Researcher: The target is a FrmR-family DNA-binding transcriptional regulator from Pseudomonadota: MRKDIKASCQKRLSRIEGQVRGLSKMVDEDRYCIDIVTQISAVRAALRRVEEEVLRDHVSHCVEHAITSGNKTDQREKIAELMAVIGRSDR

The starting design is an 87-residue minibinder: MSIKDKLRLIMEAHRRNSGSILRALKRESRAEIEGLPESEREAMRRAVARTDNALVMALILIELLMQVHGIRGFREALREAEAAESQ

Predicted structure:
């Protein structure tokens, strides 16, 4: 993972951690349920942005490696890997 | 061509590598480039023009589809492509 992407992800995750703590407090305070659900949606959206940034970095790395290697077997394996990773959740 | 059809083209490149597949991948990639921020378009056009390997071109198209349509759009199109093959 590139250093600038790692730093960006860590910063976003730190903000998300604070959002989840705030969400926990809203539940403890019996806040209006629609406000809680709205905040949950915001957290999910923030996590999706992190996921996309990580996958974009991985895809860029795979493409650069495939160009540098020139190995067609490796290139075939990377196509299958990327289709699987992008198409479904990991473990 | 729909995202679903572009994903099928990528899967076709995975199975066989031919000049006609390379040309189709390039055509679809050039179309997707117009969905990129303007500052990124010219560098990507040059990368597409230089590519002479259908497997590498398929990888570039995967990256373009991800950038232009996002993870959600890509996933939905892949699900549709897989359902059509089951019929």
């Amino acid at each position: 993972m590139r250093k600038d992407i790692k730093a960006s992800c860590q910063k976003r995750l730190s903000r998300i951690e604070g959002q989840v703590r705030g969400l926990s407090k809203m539940v403890d305070e019996d806040r209006y349920c629609i406000d809680i659900v709205t905040q949950i949606s915001a957290v999910r959206a923030a996590l999706r942005r992190v996921e996309e940034e990580v996958l974009r970095d991985h895809v860029s790395h795979c493409v650069e490696h495939a160009i540098t290697s020139g190995n067609k077997t490796d290139q075939r394996e990377k196509i299958a890997e990327l289709m699987a990773v992008i198409g479904r959740s990991d473990r | 061509m729909s995202i679903k059809d572009k994903l099928r083209l990528i899967m076709e490149a995975h199975r066989r590598n031919s000049g006609s597949i390379l040309r189709a991948l390039k055509r679809e990639s050039r179309a997707e480039i117009e969905g990129l921020p303007e500052s990124e378009r010219e560098a990507m056009r040059r990368a597409v023009a230089r590519t002479d390997n259908a497997l590498v071109m398929a990888l570039i198209l995967i990256e373009l589809l991800m950038q232009v349509h996002g993870i959600r759009g890509f996933r939905e199109a892949l699900r549709e492509a897989e359902a059509a093959e089951s019929q």

How does it sit?

Modeller: The structures and binding effects here are all computed, not measured. Binder helices 1, 4 and 5 lie against a helical face of the target, covering its hydrophobic Leu55, Ile79, Met83 and Ile86. Polar contacts reach target Glu51, Ser60, Gln75 and Arg76.

Researcher: Binder Leu7 rests against target Met83. Before I order Leu7 to Phe, is it predicted to hurt binding?

Modeller: Yes, predicted binding suffers. The variant has no reliable docked arrangement, so I can only infer that the ring is too bulky here.

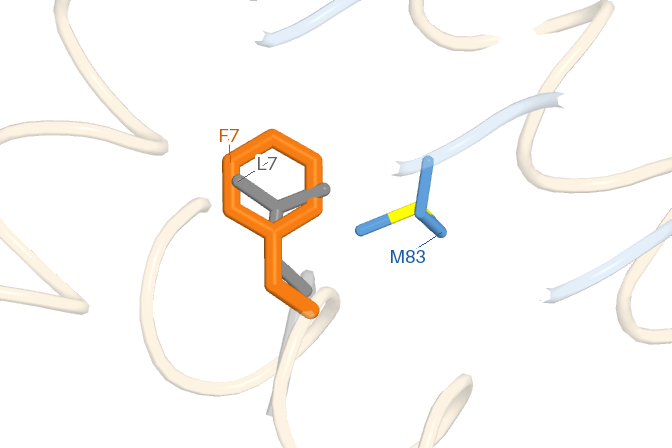
Binder Leu7 to Phe beside target Met83, with the old side chain gray, the new one orange and target residues blue. The close-ups each come from a single predicted structure, whose polar contacts are dashed; the description keeps to bonds found in a majority of the models.

Researcher: Binder His14 hydrogen-bonds to target Arg76 and lies against it and Ile79. Characterise the outcome of His14 to Phe.

Modeller: Impaired binding is predicted, and the binder's placement becomes uncertain. Phenylalanine keeps a ring but cannot form histidine's side-chain hydrogen bond, which may be the cost.

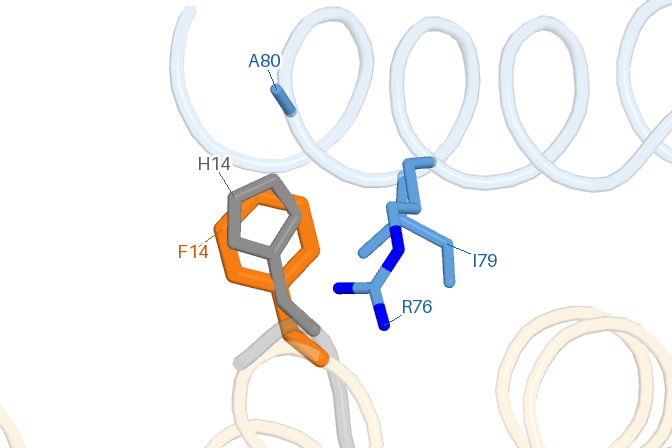
Binder His14 to Phe, with target Arg76, Ile79 and Ala80.

Researcher: Binder Met66 touches target Leu55 and Ile86. If Met66 to Tyr were the only difference, would binding remain the same?

Modeller: No, it is expected to decrease. No dependable complex emerges, perhaps because a large, rigid ring cannot fit where flexible methionine does.

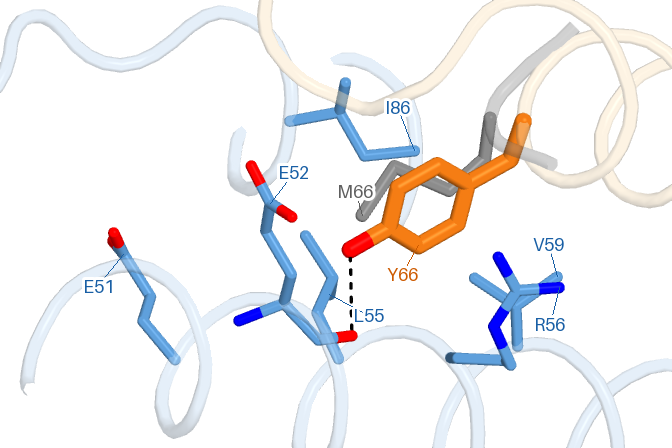
Binder Met66 to Tyr, with target residues including Leu55, Arg56, Val59 and Ile86.

Researcher: Binder Gln67 grazes target Arg56. Does Gln67 to Lys make the binder stickier?

Modeller: No, it is modelled as about equally sticky. Lysine finds no lasting partner, and binder Ile62 loses contact with target Leu82. The position seems peripheral, and the starting design remains the current lead.

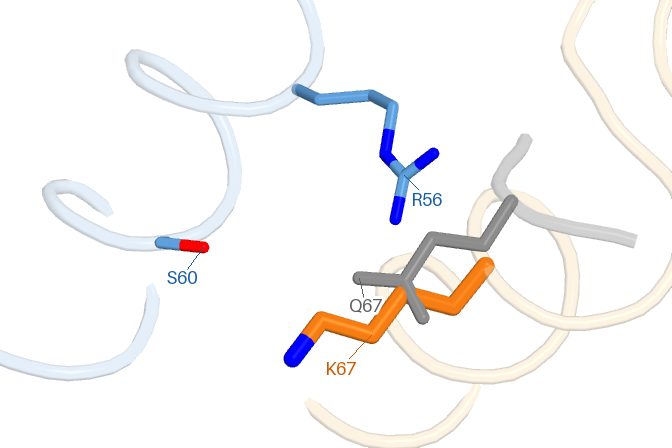
Binder Gln67 to Lys, with target Arg56 and Ser60.

Researcher: Back to binder Met66, against target Leu55 and Ile86. Before Met66 to Val goes on the order sheet, does it hurt?

Modeller: No, it helps predicted binding greatly, and this variant becomes the current lead. Valine meets target Arg56 and Val59, while binder Ile71 gains target Ile86. Binder Ile62 and Glu63 lose their packing against target Leu82 and Val59, respectively. Given the tyrosine result, a compact side chain probably lets the helices settle together better.

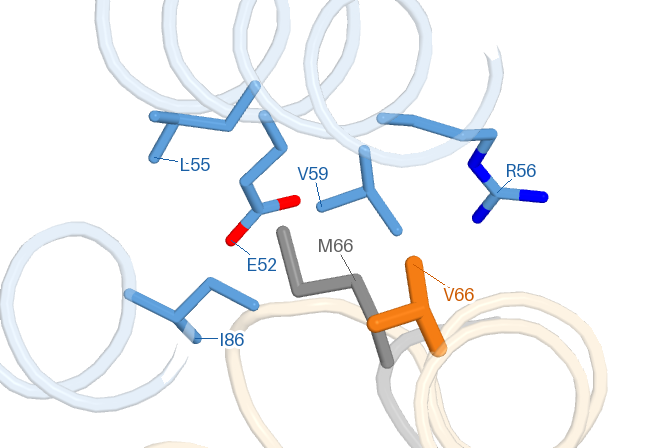
Binder Met66 to Val, with target residues including Leu55, Arg56, Val59 and Ile86.

Researcher: Binder Ala13 only brushes target Arg76. How would you characterise Ala13 to Tyr?

Modeller: Predicted binding is impaired. Tyrosine makes no more contact than alanine, while neighbouring binder His14 loses a backbone hydrogen bond to target Arg76 and its packing on target Arg76 and Ile79. The added bulk appears to unsettle that neighbour.

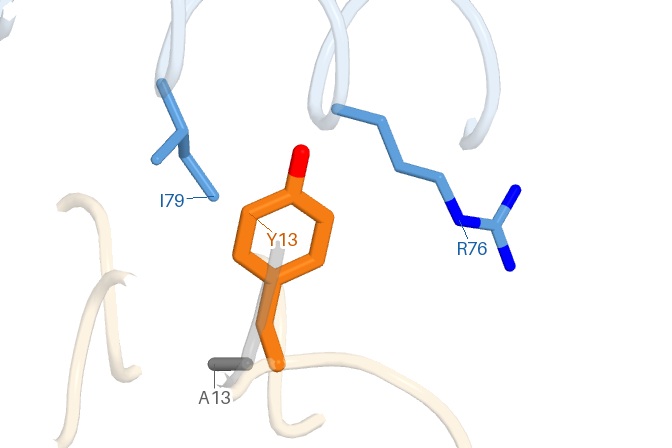
Binder Ala13 to Tyr, with target Arg76 and Ile79.

Researcher: In the current lead, binder Met11 leans on target Met83. With Met11 to Ala alone, would binding stay the same?

Modeller: Yes, about the same in the prediction. Alanine makes no consistent target contact, but other binder residues also cover target Met83, which may make this one dispensable.

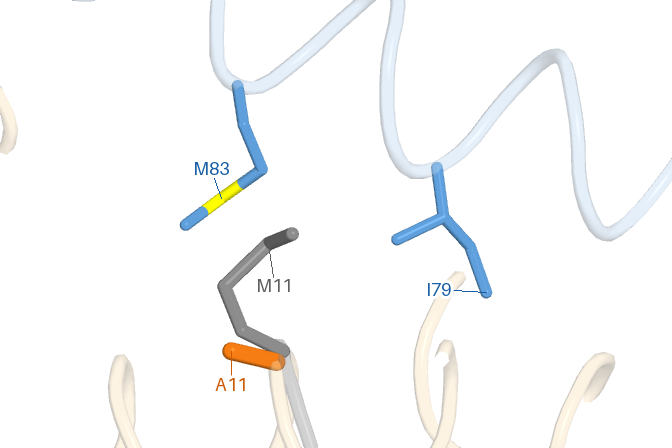
Binder Met11 to Ala, with target Ile79 and Met83.

Researcher: Binder Arg15 skims target Arg76. Is the binder stickier with Arg15 to Lys?

Modeller: No, its computed stickiness is similar. Lysine stays mostly clear of the target, though binder Ala58 picks up target Ile79. Exchanging positive side chains at the rim probably matters little. Neither this nor Ala11 is kept.

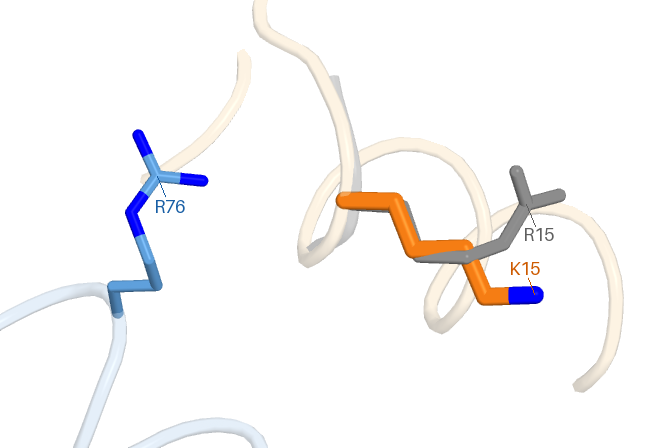
Binder Arg15 to Lys, with target Arg76.

Researcher: Binder Leu55 sits among target Lys72, Gln75, Arg76 and Ile79. Before I order Leu55 to Tyr, does binding suffer?

Modeller: No, it is predicted to improve, so Tyr55 joins Val66 in the current lead. The ring touches the same residues, and plausibly suits a patch mixing hydrocarbon with polar tips. Binder Val56, Ala58 and Ile62 gain target Gln75, Ile79 and Leu82, respectively. However, binder His14 loses its hydrogen bond to the target Arg76 backbone, and binder Val66 leaves target Val59.

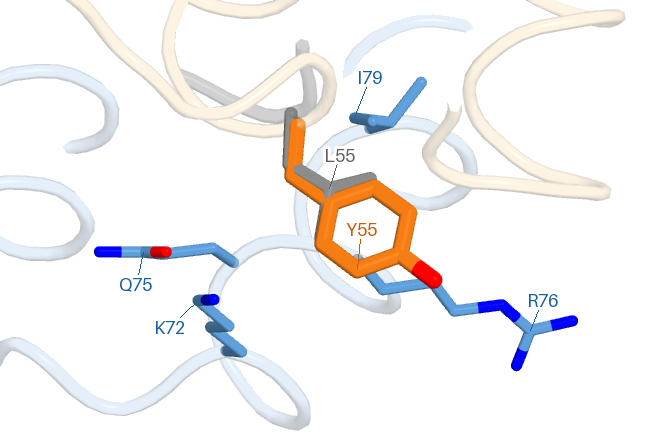
Binder Leu55 to Tyr, with target Lys72, Gln75, Arg76 and Ile79.

Researcher: Binder Leu7 still contacts target Met83. Characterise Leu7 to Ile.

Modeller: Essentially unchanged binding is predicted, so leucine stays. Isoleucine hardly reaches target Met83, but binder Ile10 and Leu78 now do, possibly compensating. Binder Ile62 also loses target Leu82, and binder Arg72 nears the like-charged target Arg48.

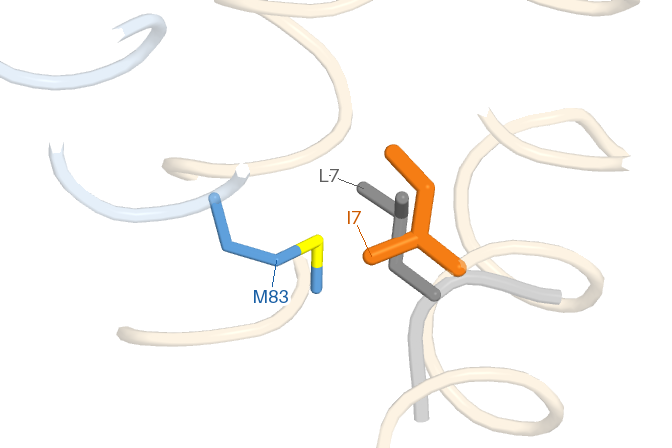
Binder Leu7 to Ile, with target Met83.

Researcher: Binder Phe74 covers target Met83 and Ile86. If Phe74 to Ala were the only substitution, would binding hold steady?

Modeller: No, modelled binding falls sharply. Alanine keeps only a faint contact with target Ile86. Binder Ile71 loses that residue, and binder Arg75 loses its salt bridge to target Glu51, despite new packing by binder Val66 and Leu78. The ring likely anchors helix 5 on this hydrophobic patch.

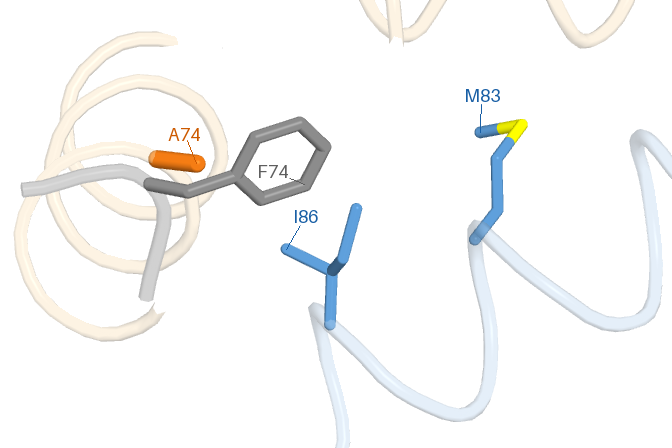
Binder Phe74 to Ala, with target Met83 and Ile86.

Researcher: Binder Ile71 meets target Glu52, Leu55 and Ile86. Does Ile71 to Val make it stickier?

Modeller: No, about equally sticky by prediction, and isoleucine stays. The shorter valine misses target Ile86 but retains the other contacts, which seem sufficient.

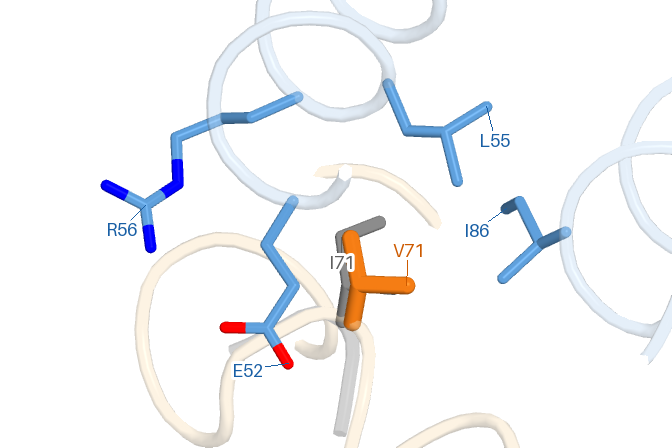
Binder Ile71 to Val, with target Glu52, Leu55, Arg56 and Ile86.

Researcher: Binder Arg75 forms a salt bridge with target Glu51, lies against target Ile86, and hydrogen-bonds to the target backbone at Ile86 and Arg88. Before I order Arg75 to Met, does it hurt?

Modeller: Yes, computed binding weakens. Methionine touches only target Asp90, and binder Glu63 loses target Val63. Binder Ile10 and Leu78 gain target Met83, but that apparently cannot replace arginine's charge and hydrogen bonds.

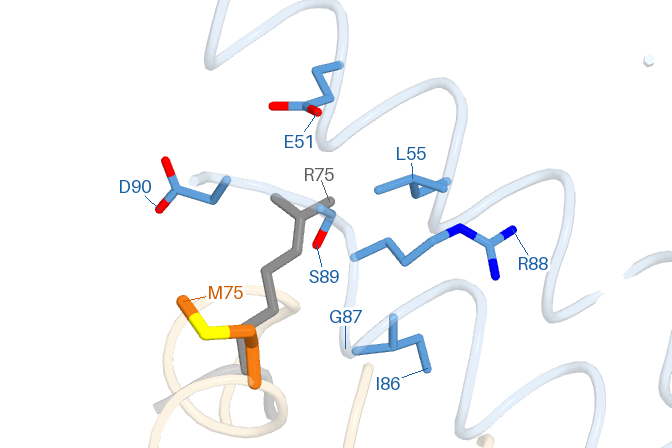
Binder Arg75 to Met, with target residues including Glu51, Ile86, Arg88 and Asp90.

Researcher: Binder Arg72 has only a glancing contact with target Glu52. What is the outcome of Arg72 to Lys?

Modeller: Predicted binding is about the same, so arginine stays. Lysine keeps both the charge and the faint contact, which probably explains it.

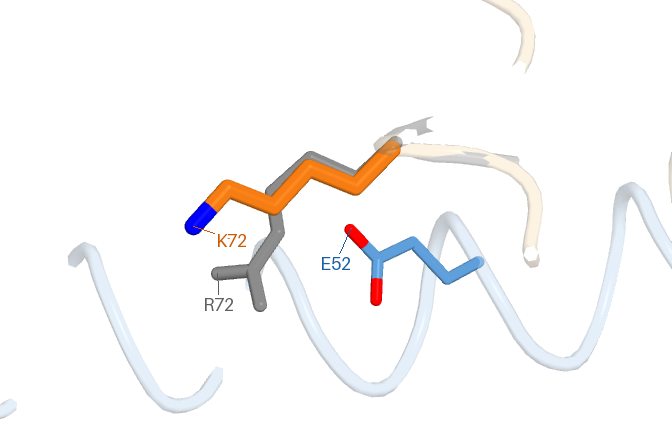
Binder Arg72 to Lys, with target Glu52.

Researcher: Binder Ile62 nestles against target Ile79, Leu82 and Met83. Would binding be the same with just Ile62 to Phe?

Modeller: No, it is expected to decrease. The ring trades target Ile79 for Val59 and Ile86. Binder Ile71 loses target Ile86, while binder Ile10 and Leu78 gain target Met83. Phenylalanine reaches more widely, but may crowd the core.

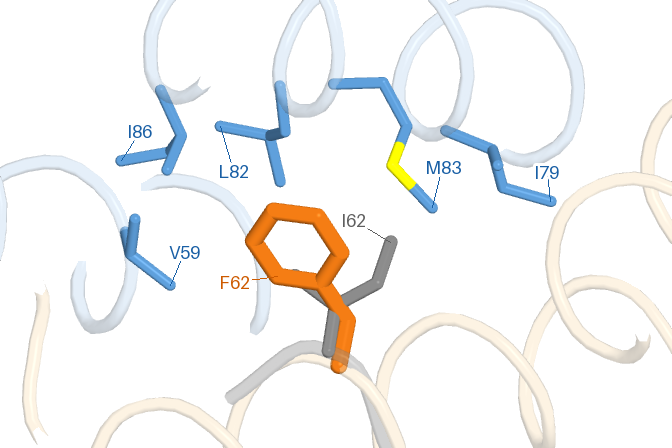
Binder Ile62 to Phe, with target Val59, Ile79, Leu82, Met83 and Ile86.

Researcher: Binder Gln67 still grazes target Arg56. With binder Tyr55 and Val66 present, does Gln67 to Lys add stickiness?

Modeller: No, predicted binding again changes little, and glutamine stays. Lysine just brushes target Ser60, consistent with a peripheral position.

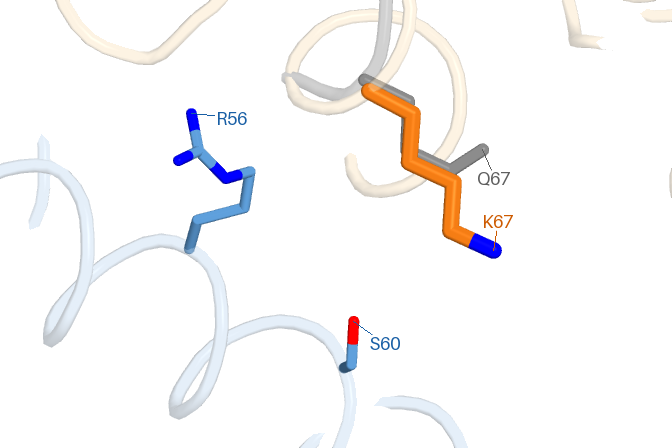
Binder Gln67 to Lys, with target Arg56 and Ser60.

Researcher: Binder Val56 presses on target Ile67 and Gln75. Before I order Val56 to Gly, does it hurt binding?

Modeller: No, it is predicted to help, and the substitution is kept. Glycine scarcely touches either residue, while farther away binder Arg72 gains a salt bridge with target Glu52. Removing bulk may let the binder reseat, but the local contacts do not explain the gain.

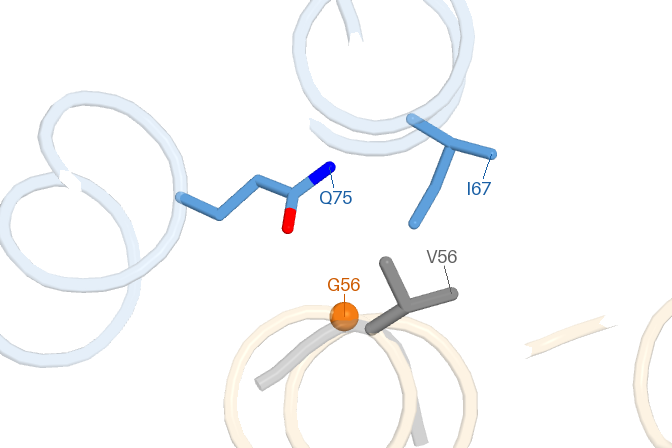
Binder Val56 to Gly, with target Ile67 and Gln75.

Researcher: Which variant ranks best overall?

Modeller: The one combining Leu55 to Tyr, Val56 to Gly and Met66 to Val. Its interface is confidently modelled, and its predicted binding is far better than the starting design's. Its sequence is: MSIKDKLRLIMEAHRRNSGSILRALKRESRAEIEGLPESEREAMRRAVARTDNAYGMALILIELLVQVHGIRGFREALREAEAAESQ

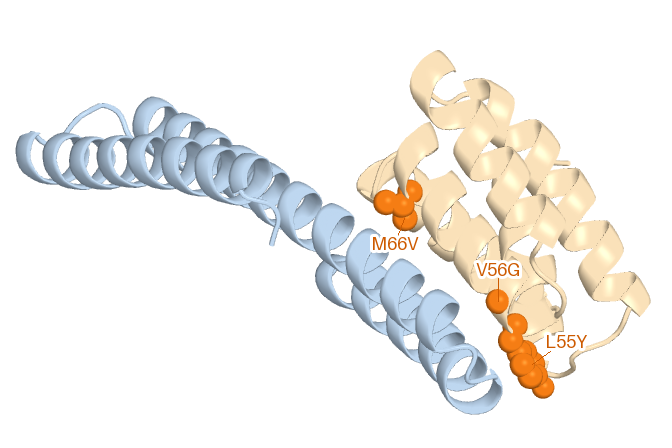
The whole final complex, with the target pale blue, the binder pale orange and the substituted positions as orange spheres.

Researcher: What does this target want from a binder?

Modeller: The predictions favor hydrophobic cover over target Ile79, Met83 and Ile86, with a large ring at binder Phe74 and a branched aliphatic side chain at binder Ile62. Around that core, they favor binder Tyr55 against the target's Lys72 to Ile79 stretch, polar binder His14 beside target Arg76, and positive binder Arg75 pairing with target Glu51. On the binder's helix 4, compact Val66 and Gly56 fare better than the larger residues tried.

They argue against the aromatic substitutions tried at binder positions 7, 13, 14, 62 and 66, and against removing the ring at 74 or the arginine at 75. Alanine at binder position 11, lysine at 15, 67 or 72, and similar aliphatic side chains at 7 or 71 are tolerated without predicted gain.